The target is ribosomal silencing factor RsfS.

Target sequence: MRDLAVAALEDAKGQDIQVIDLADRSSFADYMIIVSGTSTRQVKAMSDRLIDNVRAHGIRPLGVEGAREAEWILVDLADVVVHLMLPQTRAFYNLEKLWAAPPASRSLRA

Starting nanobody, numbered sequentially along its chain: QVQLVESGGGLVQVGGSLRLSCVVSGSDFENEIVGWYRQAPGKRREMVADIPNEGKPKYAGSVKGRFTISRDNAKKTSYLQMNNVKPEDTGVYYCRLLGVGRYWGQGTQVTVSS

Structure prediction before any mutation:
């Protein structure tokens, strides 16, 4: 699922695709993917492309939120949650900082 | 097994105040962005306010200056202080975690009467 979602977002010209491994930090998903679109139109188009692609592979999204305004769209693919955002919205909420656990708060490990 | 429980709703007179609470369990609350949404009869859910762990809260234009969102990480709770309420504030109020797509609470009803 993760690789399928990334490929779809790359094909839709998504910018700054970041994949965060949620490992032990979350029970809601295994991965969070964050991607930027240059406009609300591109954010919506990327979301539609992603949904069409996963459906073509027999996968149904559990939910889609925010598609109307398209400043921030969440696509719930169960083991993967995808956030499609305008750059300013992405910078304001900074999900990457919240979910990419800093090493200082955990046991350091090679 | 994230759970969100909204409370504090009820009947409030126009111009009055009400404080809503959202208790979150089953998550690492300090990593969460909490949002409050509302749904009036016959309308879609709309954003009211959200509060990141760091940074400033964000408000919908219709509630700016009247509502205040806050959080207490020790209690894993977010609050929505509603002041100077108007009839258009009537609806079911929901909290949610903005990084988590599938969890909604049952909501708390707010009814503004004249």
């Amino acid at each position: 699922m993760r690789d399928l979602a990334v490929a779809a977002l790359e094909d839709a010209k998504g910018q700054d695709i970041q994949v965060i491994d949620l490992a032990d930090r979350s029970s809601f998903a295994d991965y969070m993917i964050i991607v930027s679109g240059t406009s609300t139109r591109q954010v919506k188009a990327m979301s539609d492309r992603l949904i069409d692609n996963v459906r073509a592979h027999g996968i149904r999204p559990l939910g889609v939120e925010g598609a109307r305004e398209a400043e921030w769209i969440l696509v719930d693919l169960a083991d993967v949650v995808v956030h499609l955002m305008l750059p300013q919205t992405r910078a304001f909420y900074n999900l990457e900082k919240l979910w990419a656990a800093p090493p200082a708060s955990r046991s350091l490990r090679a | 097994q994230v759970q969100l429980v909204e409370s504090g709703g009820g009947l409030v007179q126009v111009g009055g105040s009400l404080r809503l609470s959202c208790v979150v369990s089953g998550s690492d609350f300090e990593n969460e962005i909490v949002g409050w949404y509302r749904q009036a009869p016959g309308k879609r859910r709309e954003m009211v306010a959200d509060i990141p762990n760091e940074g400033k809260p964000k408000y919908a234009g219709s509630v700016k200056g009247r509502f205040t969102i806050s959080r207490d990480n020790a209690k894993k709770t977010s609050y929505l202080q509603m002041n100077n309420v108007k009839p258009e504030d009537t609806g079911v109020y929901y909290c949610r975690l903005l990084g988590v797509g599938r969890y909604w609470g049952q909501g708390t009803q707010v009814t503004v009467s004249s």

The structures and binding effects described here may be plausible, but all are computed rather than measured.

## E32M/N53L/L98M/V100I

The first mutant, E32M/N53L/L98M/V100I, has reduced predicted binding. In the starting nanobody, CDR1's Glu32 rests against the target's Trp99, and CDR2's Asn53 grazes target Leu98. In CDR3, the binder's own Leu98 and Val100 meet target Trp72 and Phe28, respectively. The mutant cannot be placed reliably on the target, so contacts don't explain the loss. The starting design remains the parent sequence.

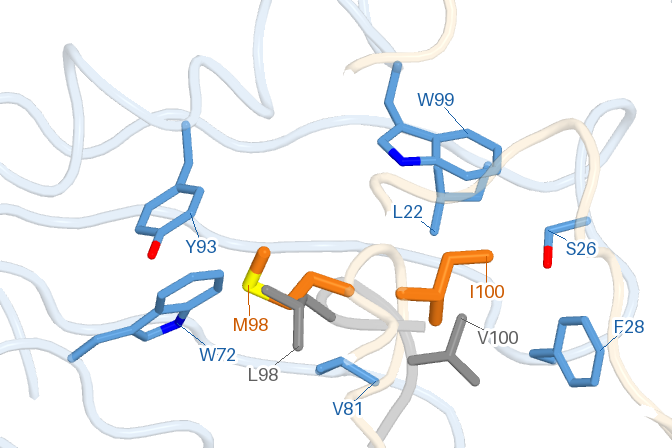
V100I and L98M near target Phe28, Trp72 and Trp99, with old side chains in gray, new ones in orange and target residues in blue. Only one of the repeated predictions is pictured each time, with dashes for its possible hydrogen bonds; the text counts only contacts that most of the models share.

## P52L/R102S

With P52L/R102S, predicted binding is greatly improved. Pro52 in CDR2 has no lasting partner, whereas leucine reaches the target's Phe92 and Tyr93, aromatic rings well suited to a nonpolar neighbor. In CDR3, Arg102 gives up a salt bridge to target Asp76 and hydrogen bonds to the backbone of Phe28 and Ala78, and the new serine hydrogen-bonds to target Glu65.

The whole nanobody shifts, gaining contacts with target Leu22, Phe92 and Leu98 while its Glu54 loses a salt bridge to target Lys97. Neither swap can take sole credit, and both enter the parent sequence.

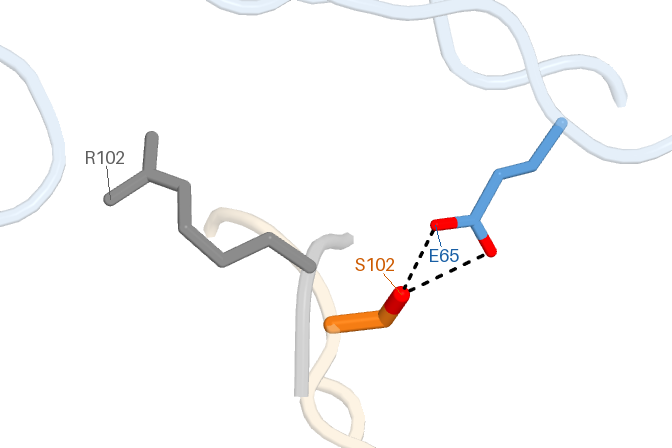
R102S beside target Glu65, with the old binder laid onto the new pose.

## P57V

Predicted binding is improved by the single CDR2 swap P57V. Proline and valine both only brush the target's Phe92, so direct contact doesn't account for the gain. Elsewhere, framework Trp104 settles against target Glu65. Removing proline's rigid ring may let the binder adjust its fit. Val57 is carried forward.

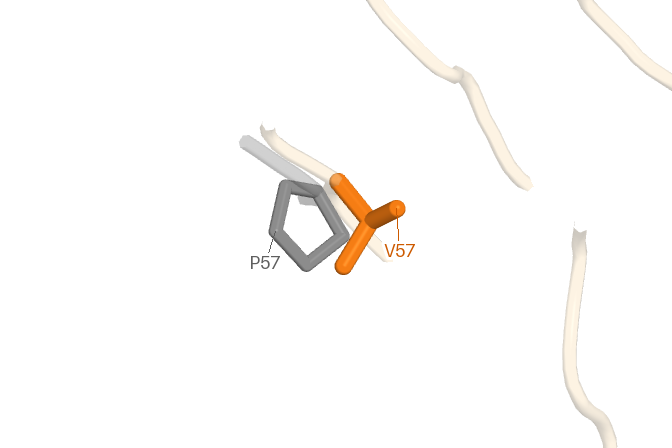
P57V, with no target residue close enough to draw.

## K56R/G99L

K56R/G99L sharply reduces predicted binding. Arg56 keeps lysine's hydrogen bond to the backbone of target Phe92 but no longer lies against that residue. In CDR3, Gly99 makes a backbone hydrogen bond to target Trp99; leucine bonds to target His83 instead and presses against Leu95 and Trp99.

Meanwhile, the binder's Arg96 loses its salt bridge to target Glu65, and Val100 leaves target Leu22 and Met32. The extra bulk may be displacing the loop. Neither swap is kept.

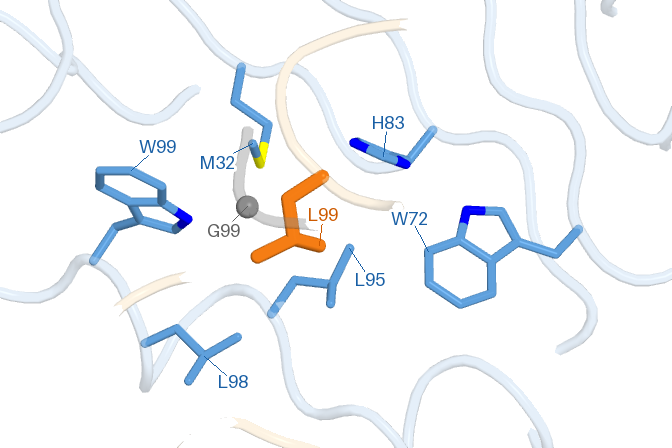
G99L among target Met32, His83, Leu95 and Trp99.

## D28F/L52P/V57P/S102Q

For D28F/L52P/V57P/S102Q, predicted binding is greatly reduced. The mutant restores both CDR2 prolines, removing the leucine that sits on target Tyr93, and replaces the serine bonded to target Glu65 with a longer glutamine. Asp28 in CDR1 has no regular contact to lose. No dependable pose emerges, though undoing the helpful P57V plausibly contributes. The parent sequence stands.

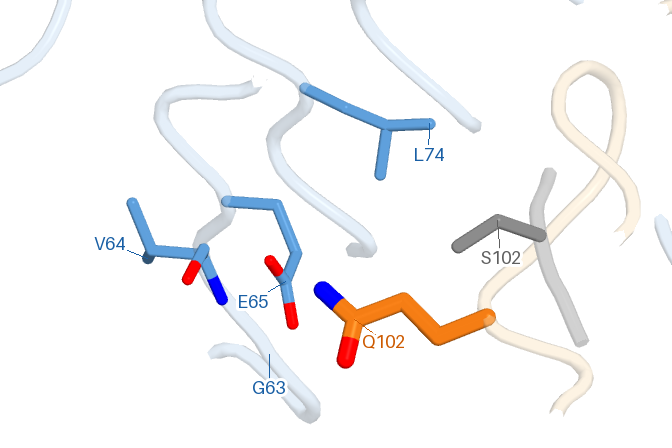
S102Q near target Glu65 and Leu74.

## N53S/G99L

Pairing the swaps N53S/G99L leaves predicted binding much reduced. The shorter Ser53 loses most of asparagine's contact with target Leu98. Leu99 meets target Met32, Leu95 and Trp99, but the binder again loses Arg96's salt bridge and Val100's hold on target Leu22 and Met32. The same disruption in two mutants casts suspicion on their shared G99L, and this pair is also dropped.

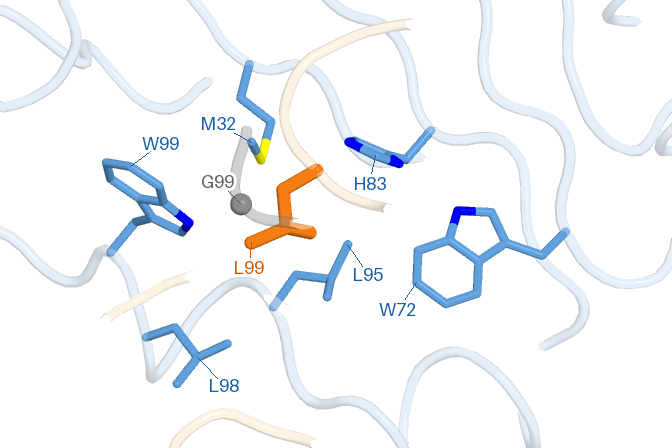
G99L with target Met32, Leu95, Leu98 and Trp99.

## K56R/L98V/V100L/G101R

Predicted binding is improved with K56R/L98V/V100L/G101R. Gly101 hardly reaches the target, but arginine forms a salt bridge with its Asp76, lies against Val81 and hydrogen-bonds to the backbone of Phe28 and Ala78. These are the polar contacts Arg102 makes in the starting design, now recovered with Ser102 still bonded to target Glu65.

Leu100 adds target Ala29 to the nonpolar patch valine already covers: Leu22, Phe28, Met32, Val81 and Trp99. Val98 stays on target Trp72, while Arg56 retains only the bond to target Phe92's backbone and Tyr103 eases off target Phe28. All four swaps join the parent sequence, their separate shares unknown.

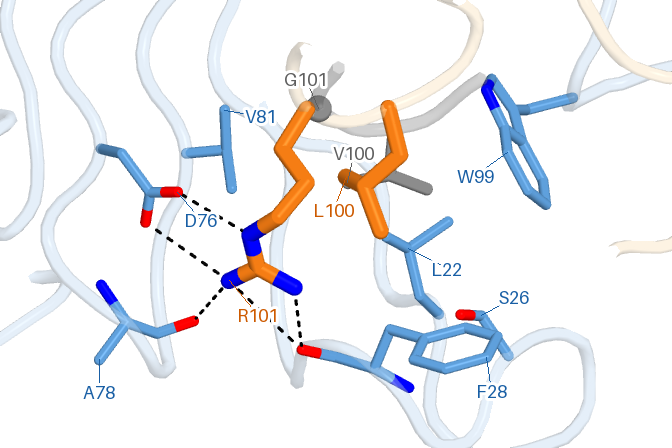
V100L and G101R among target Leu22, Phe28, Asp76, Ala78 and Val81.

## N31L/R101L

The mutant N31L/R101L shows strongly reduced predicted binding. Leu31 in CDR1 makes fuller contact with target Leu98 than asparagine does. Leu101 touches target Phe28, Asp76 and Val81, but cannot supply arginine's salt bridge or hydrogen bonds. Covering an acidic side chain with a hydrocarbon is the likely cost, and the parent sequence is retained.

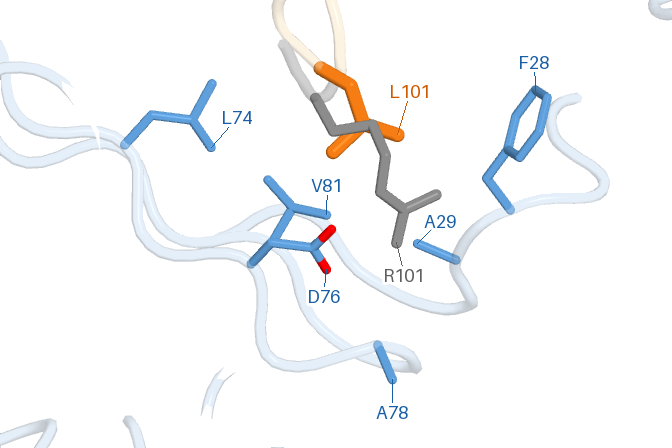
R101L near target Phe28, Asp76, Ala78 and Val81.

## S102R

On its own, S102R greatly reduces predicted binding. Serine's hydrogen bond to target Glu65 becomes a salt bridge, which sounds attractive, and binder Ile33 gains contact with target Leu98. However, Leu100 pulls away from target Ala29 and Val81. Arginine may be too large to sit here without disturbing its neighbors, so serine stays.

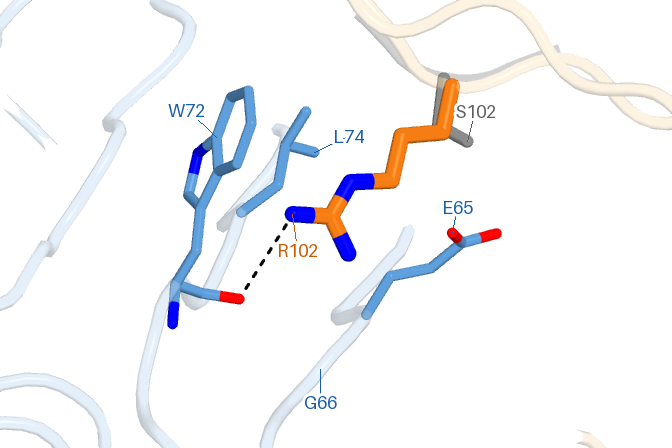
S102R beside target Glu65, Trp72 and Leu74.

## L52P/R56K/G99K/R101K

After L52P/R56K/G99K/R101K, predicted binding is heavily reduced. Pro52 still meets target Phe92 and Tyr93, Lys56 regains packing against Phe92, and Lys99 keeps the backbone bond to target Trp99. Lys101 preserves the salt bridge to target Asp76 but loses the bonds to Phe28 and Ala78.

This suggests that arginine's broad, hydrogen-bonding head offers more than charge, although the other swaps and lost contacts with target Leu98 and Ala29 cloud the comparison. Nothing carries forward.

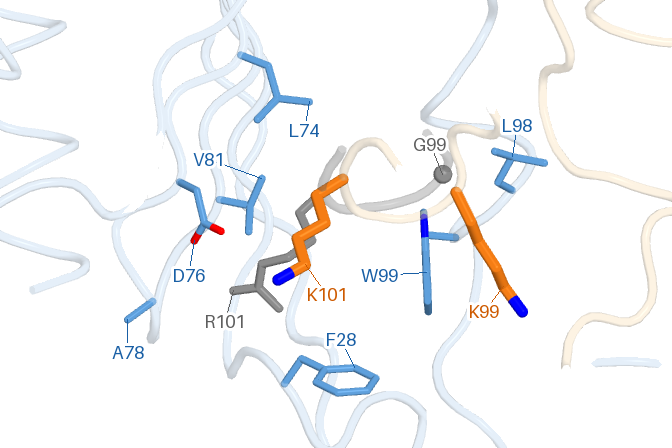
R101K and G99K with target Phe28, Leu74, Asp76 and Trp99.

## D50T/V57E/K58H/R96T

D50T/V57E/K58H/R96T brings a large reduction in predicted binding. In the parent sequence, Asp50 hydrogen-bonds to target Tyr93, Lys58 leans on target Phe92, and Arg96 pairs with target Glu65. All three are replaced, and the lightly engaged Val57 becomes acidic. With no trustworthy model of the complex, the loss can't be traced to one swap. The mutant is set aside.

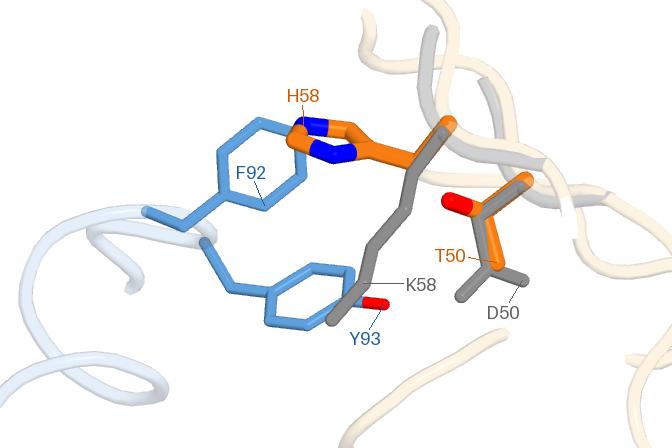
K58H and D50T near target Phe92 and Tyr93, with the mutant laid onto the parent's pose.

## E30R/I33G/L100Y/R101Y

Predicted binding is steeply reduced for E30R/I33G/L100Y/R101Y. The parent's Glu30 touches target Arg109, where another arginine could be repelled, and glycine removes the Ile33 side chain that meets target Tyr93. Two bulky tyrosines replace CDR3's best-connected residues, removing the charge that pairs with target Asp76. These are only possible causes, since the mutant's placement is uncertain. None of the swaps is adopted.

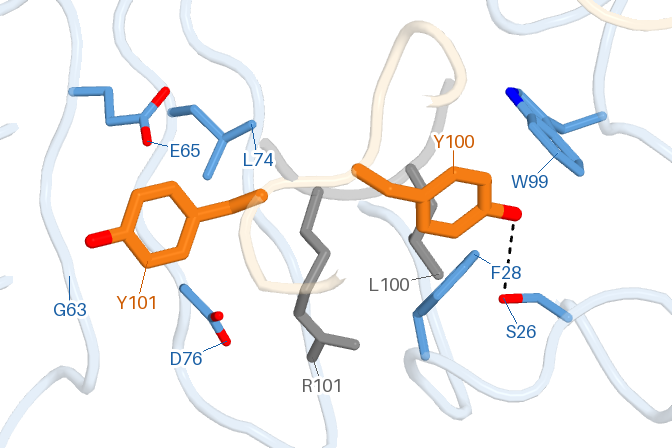
L100Y and R101Y among target Phe28, Glu65, Asp76 and Trp99.

## L52S

The lone swap L52S leaves predicted binding greatly reduced. Small, polar serine fails to maintain leucine's contacts with target Phe92 and Tyr93. Binder Ile33 picks up target Trp72 and Glu54 regains its salt bridge to target Lys97, evidently without compensating. This is the cleanest sign that nonpolar packing at position 52 matters, and leucine remains.

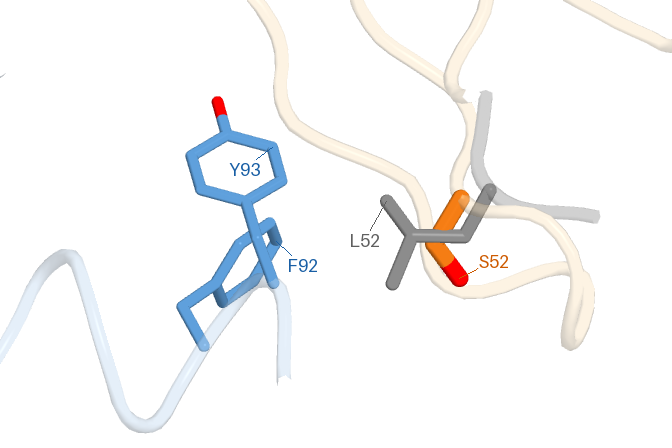
L52S beside target Phe92 and Tyr93.

## L52G/S102D

With L52G/S102D, predicted binding is sharply reduced. Glycine offers target Phe92 and Tyr93 no side chain, and aspartate puts a negative charge where serine bonds to the target's acidic Glu65. Lost packing and repulsion are both reasonable guesses, but there is no reliable pose to check them against. The parent sequence holds.

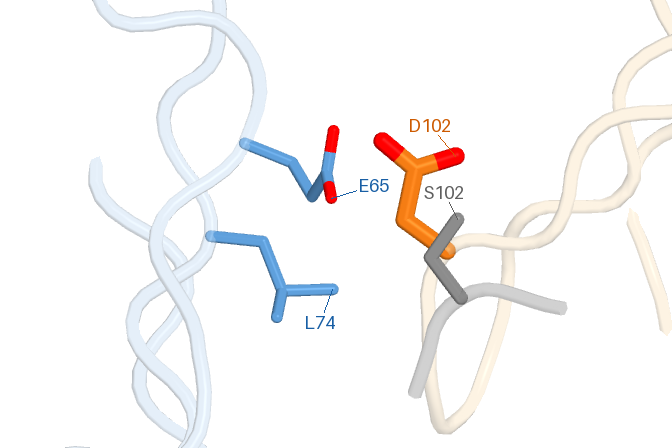
S102D near target Glu65 and Leu74.

## R56M/V98L/G99V/Y103L

The combination R56M/V98L/G99V/Y103L strongly reduces predicted binding. Met56 trades a hydrogen bond for packing at target Phe92, binder Leu98 stays on target Trp72, and Leu103 loses tyrosine's faint contact with target Phe28. Val99 touches target Met32 and Trp99, and its backbone bond moves to His83.

As with leucine at 99, binder Arg96 loses its salt bridge, again hinting at crowding. Leu52 also slips off target Phe92. The mutant is discarded.

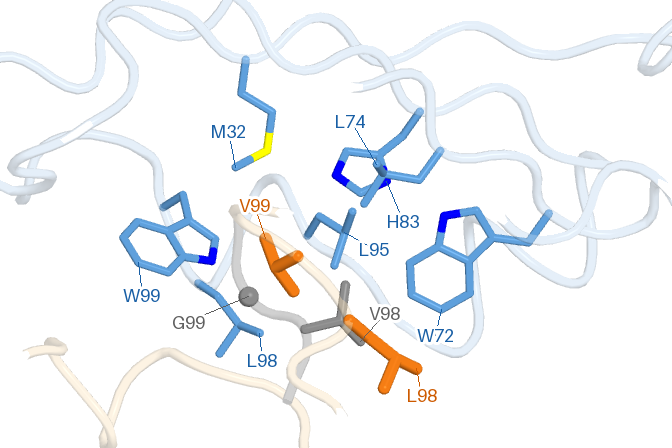
G99V and V98L among target Met32, Trp72, His83 and Trp99.

## N31F/K58L

Predicted binding is essentially unchanged by N31F/K58L. Phe31 rests on target Leu98 and Trp99, where asparagine only skims Leu98, and Leu58 takes over lysine's contact with target Phe92. The added nonpolar surface brings no net benefit, so these positions may be tolerant, or the effects may cancel. The parent sequence is kept.

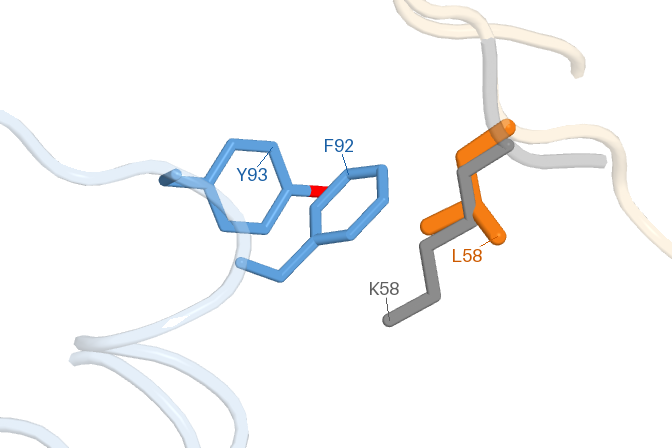
K58L beside target Phe92 and Tyr93.

## L100I/R101L

For L100I/R101L, predicted binding is greatly reduced. Isoleucine, which branches closer to the backbone, gains target Ser26 but loses Ala29 and Met32. Leu101 again forfeits arginine's salt bridge and hydrogen bonds, and binder Gly99 loses its bond to target Trp99. Both mutants containing R101L fare poorly, though neither isolates it. These swaps are left behind.

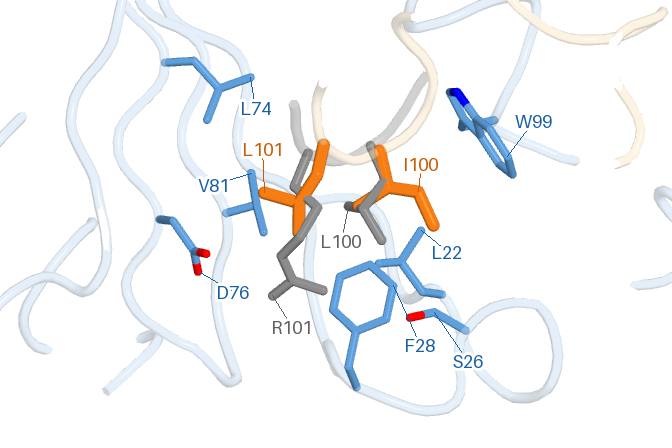
L100I and R101L near target Ser26, Phe28, Asp76 and Trp99.

## What RsfS wants from a binder

The best design carries P52L/K56R/P57V/L98V/V100L/G101R/S102 in place of the original residues, the last arising from R102S. Its predicted binding is greatly improved over the start, and its interface is modelled with confidence.

Final sequence: QVQLVESGGGLVQVGGSLRLSCVVSGSDFENEIVGWYRQAPGKRREMVADILNEGRVKYAGSVKGRFTISRDNAKKTSYLQMNNVKPEDTGVYYCRLVGLRSYWGQGTQVTVSS

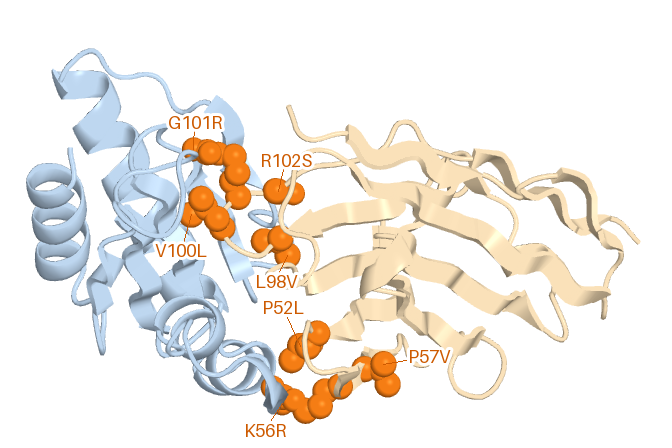
The final complex, with the target in pale blue, the binder in pale orange and side chains that differ from the start as orange spheres.

The predictions favor a CDR3 that combines nonpolar fit with well-placed polar groups. Leucine at 100 covers the target's patch around Leu22, Phe28, Met32 and Val81, and a modest aliphatic residue at 98 meets target Trp72. Arginine at 101 engages both target Asp76 and nearby backbone, while Arg96 and a small serine at 102 share target Glu65 with framework Trp104.

In CDR2, they favor leucine at 52 against target Phe92 and Tyr93, supported by hydrogen bonds from binder Asp50 and Arg56, and valine over proline at 57.

The clearest things to avoid are serine at 52 and arginine at 102 beside Arg101. Every mutant that replaces Gly99 or Arg101 also has much weaker predicted binding, though always alongside other swaps. A new contact seems to be a poor bargain when it pulls CDR3 off the ones it already makes.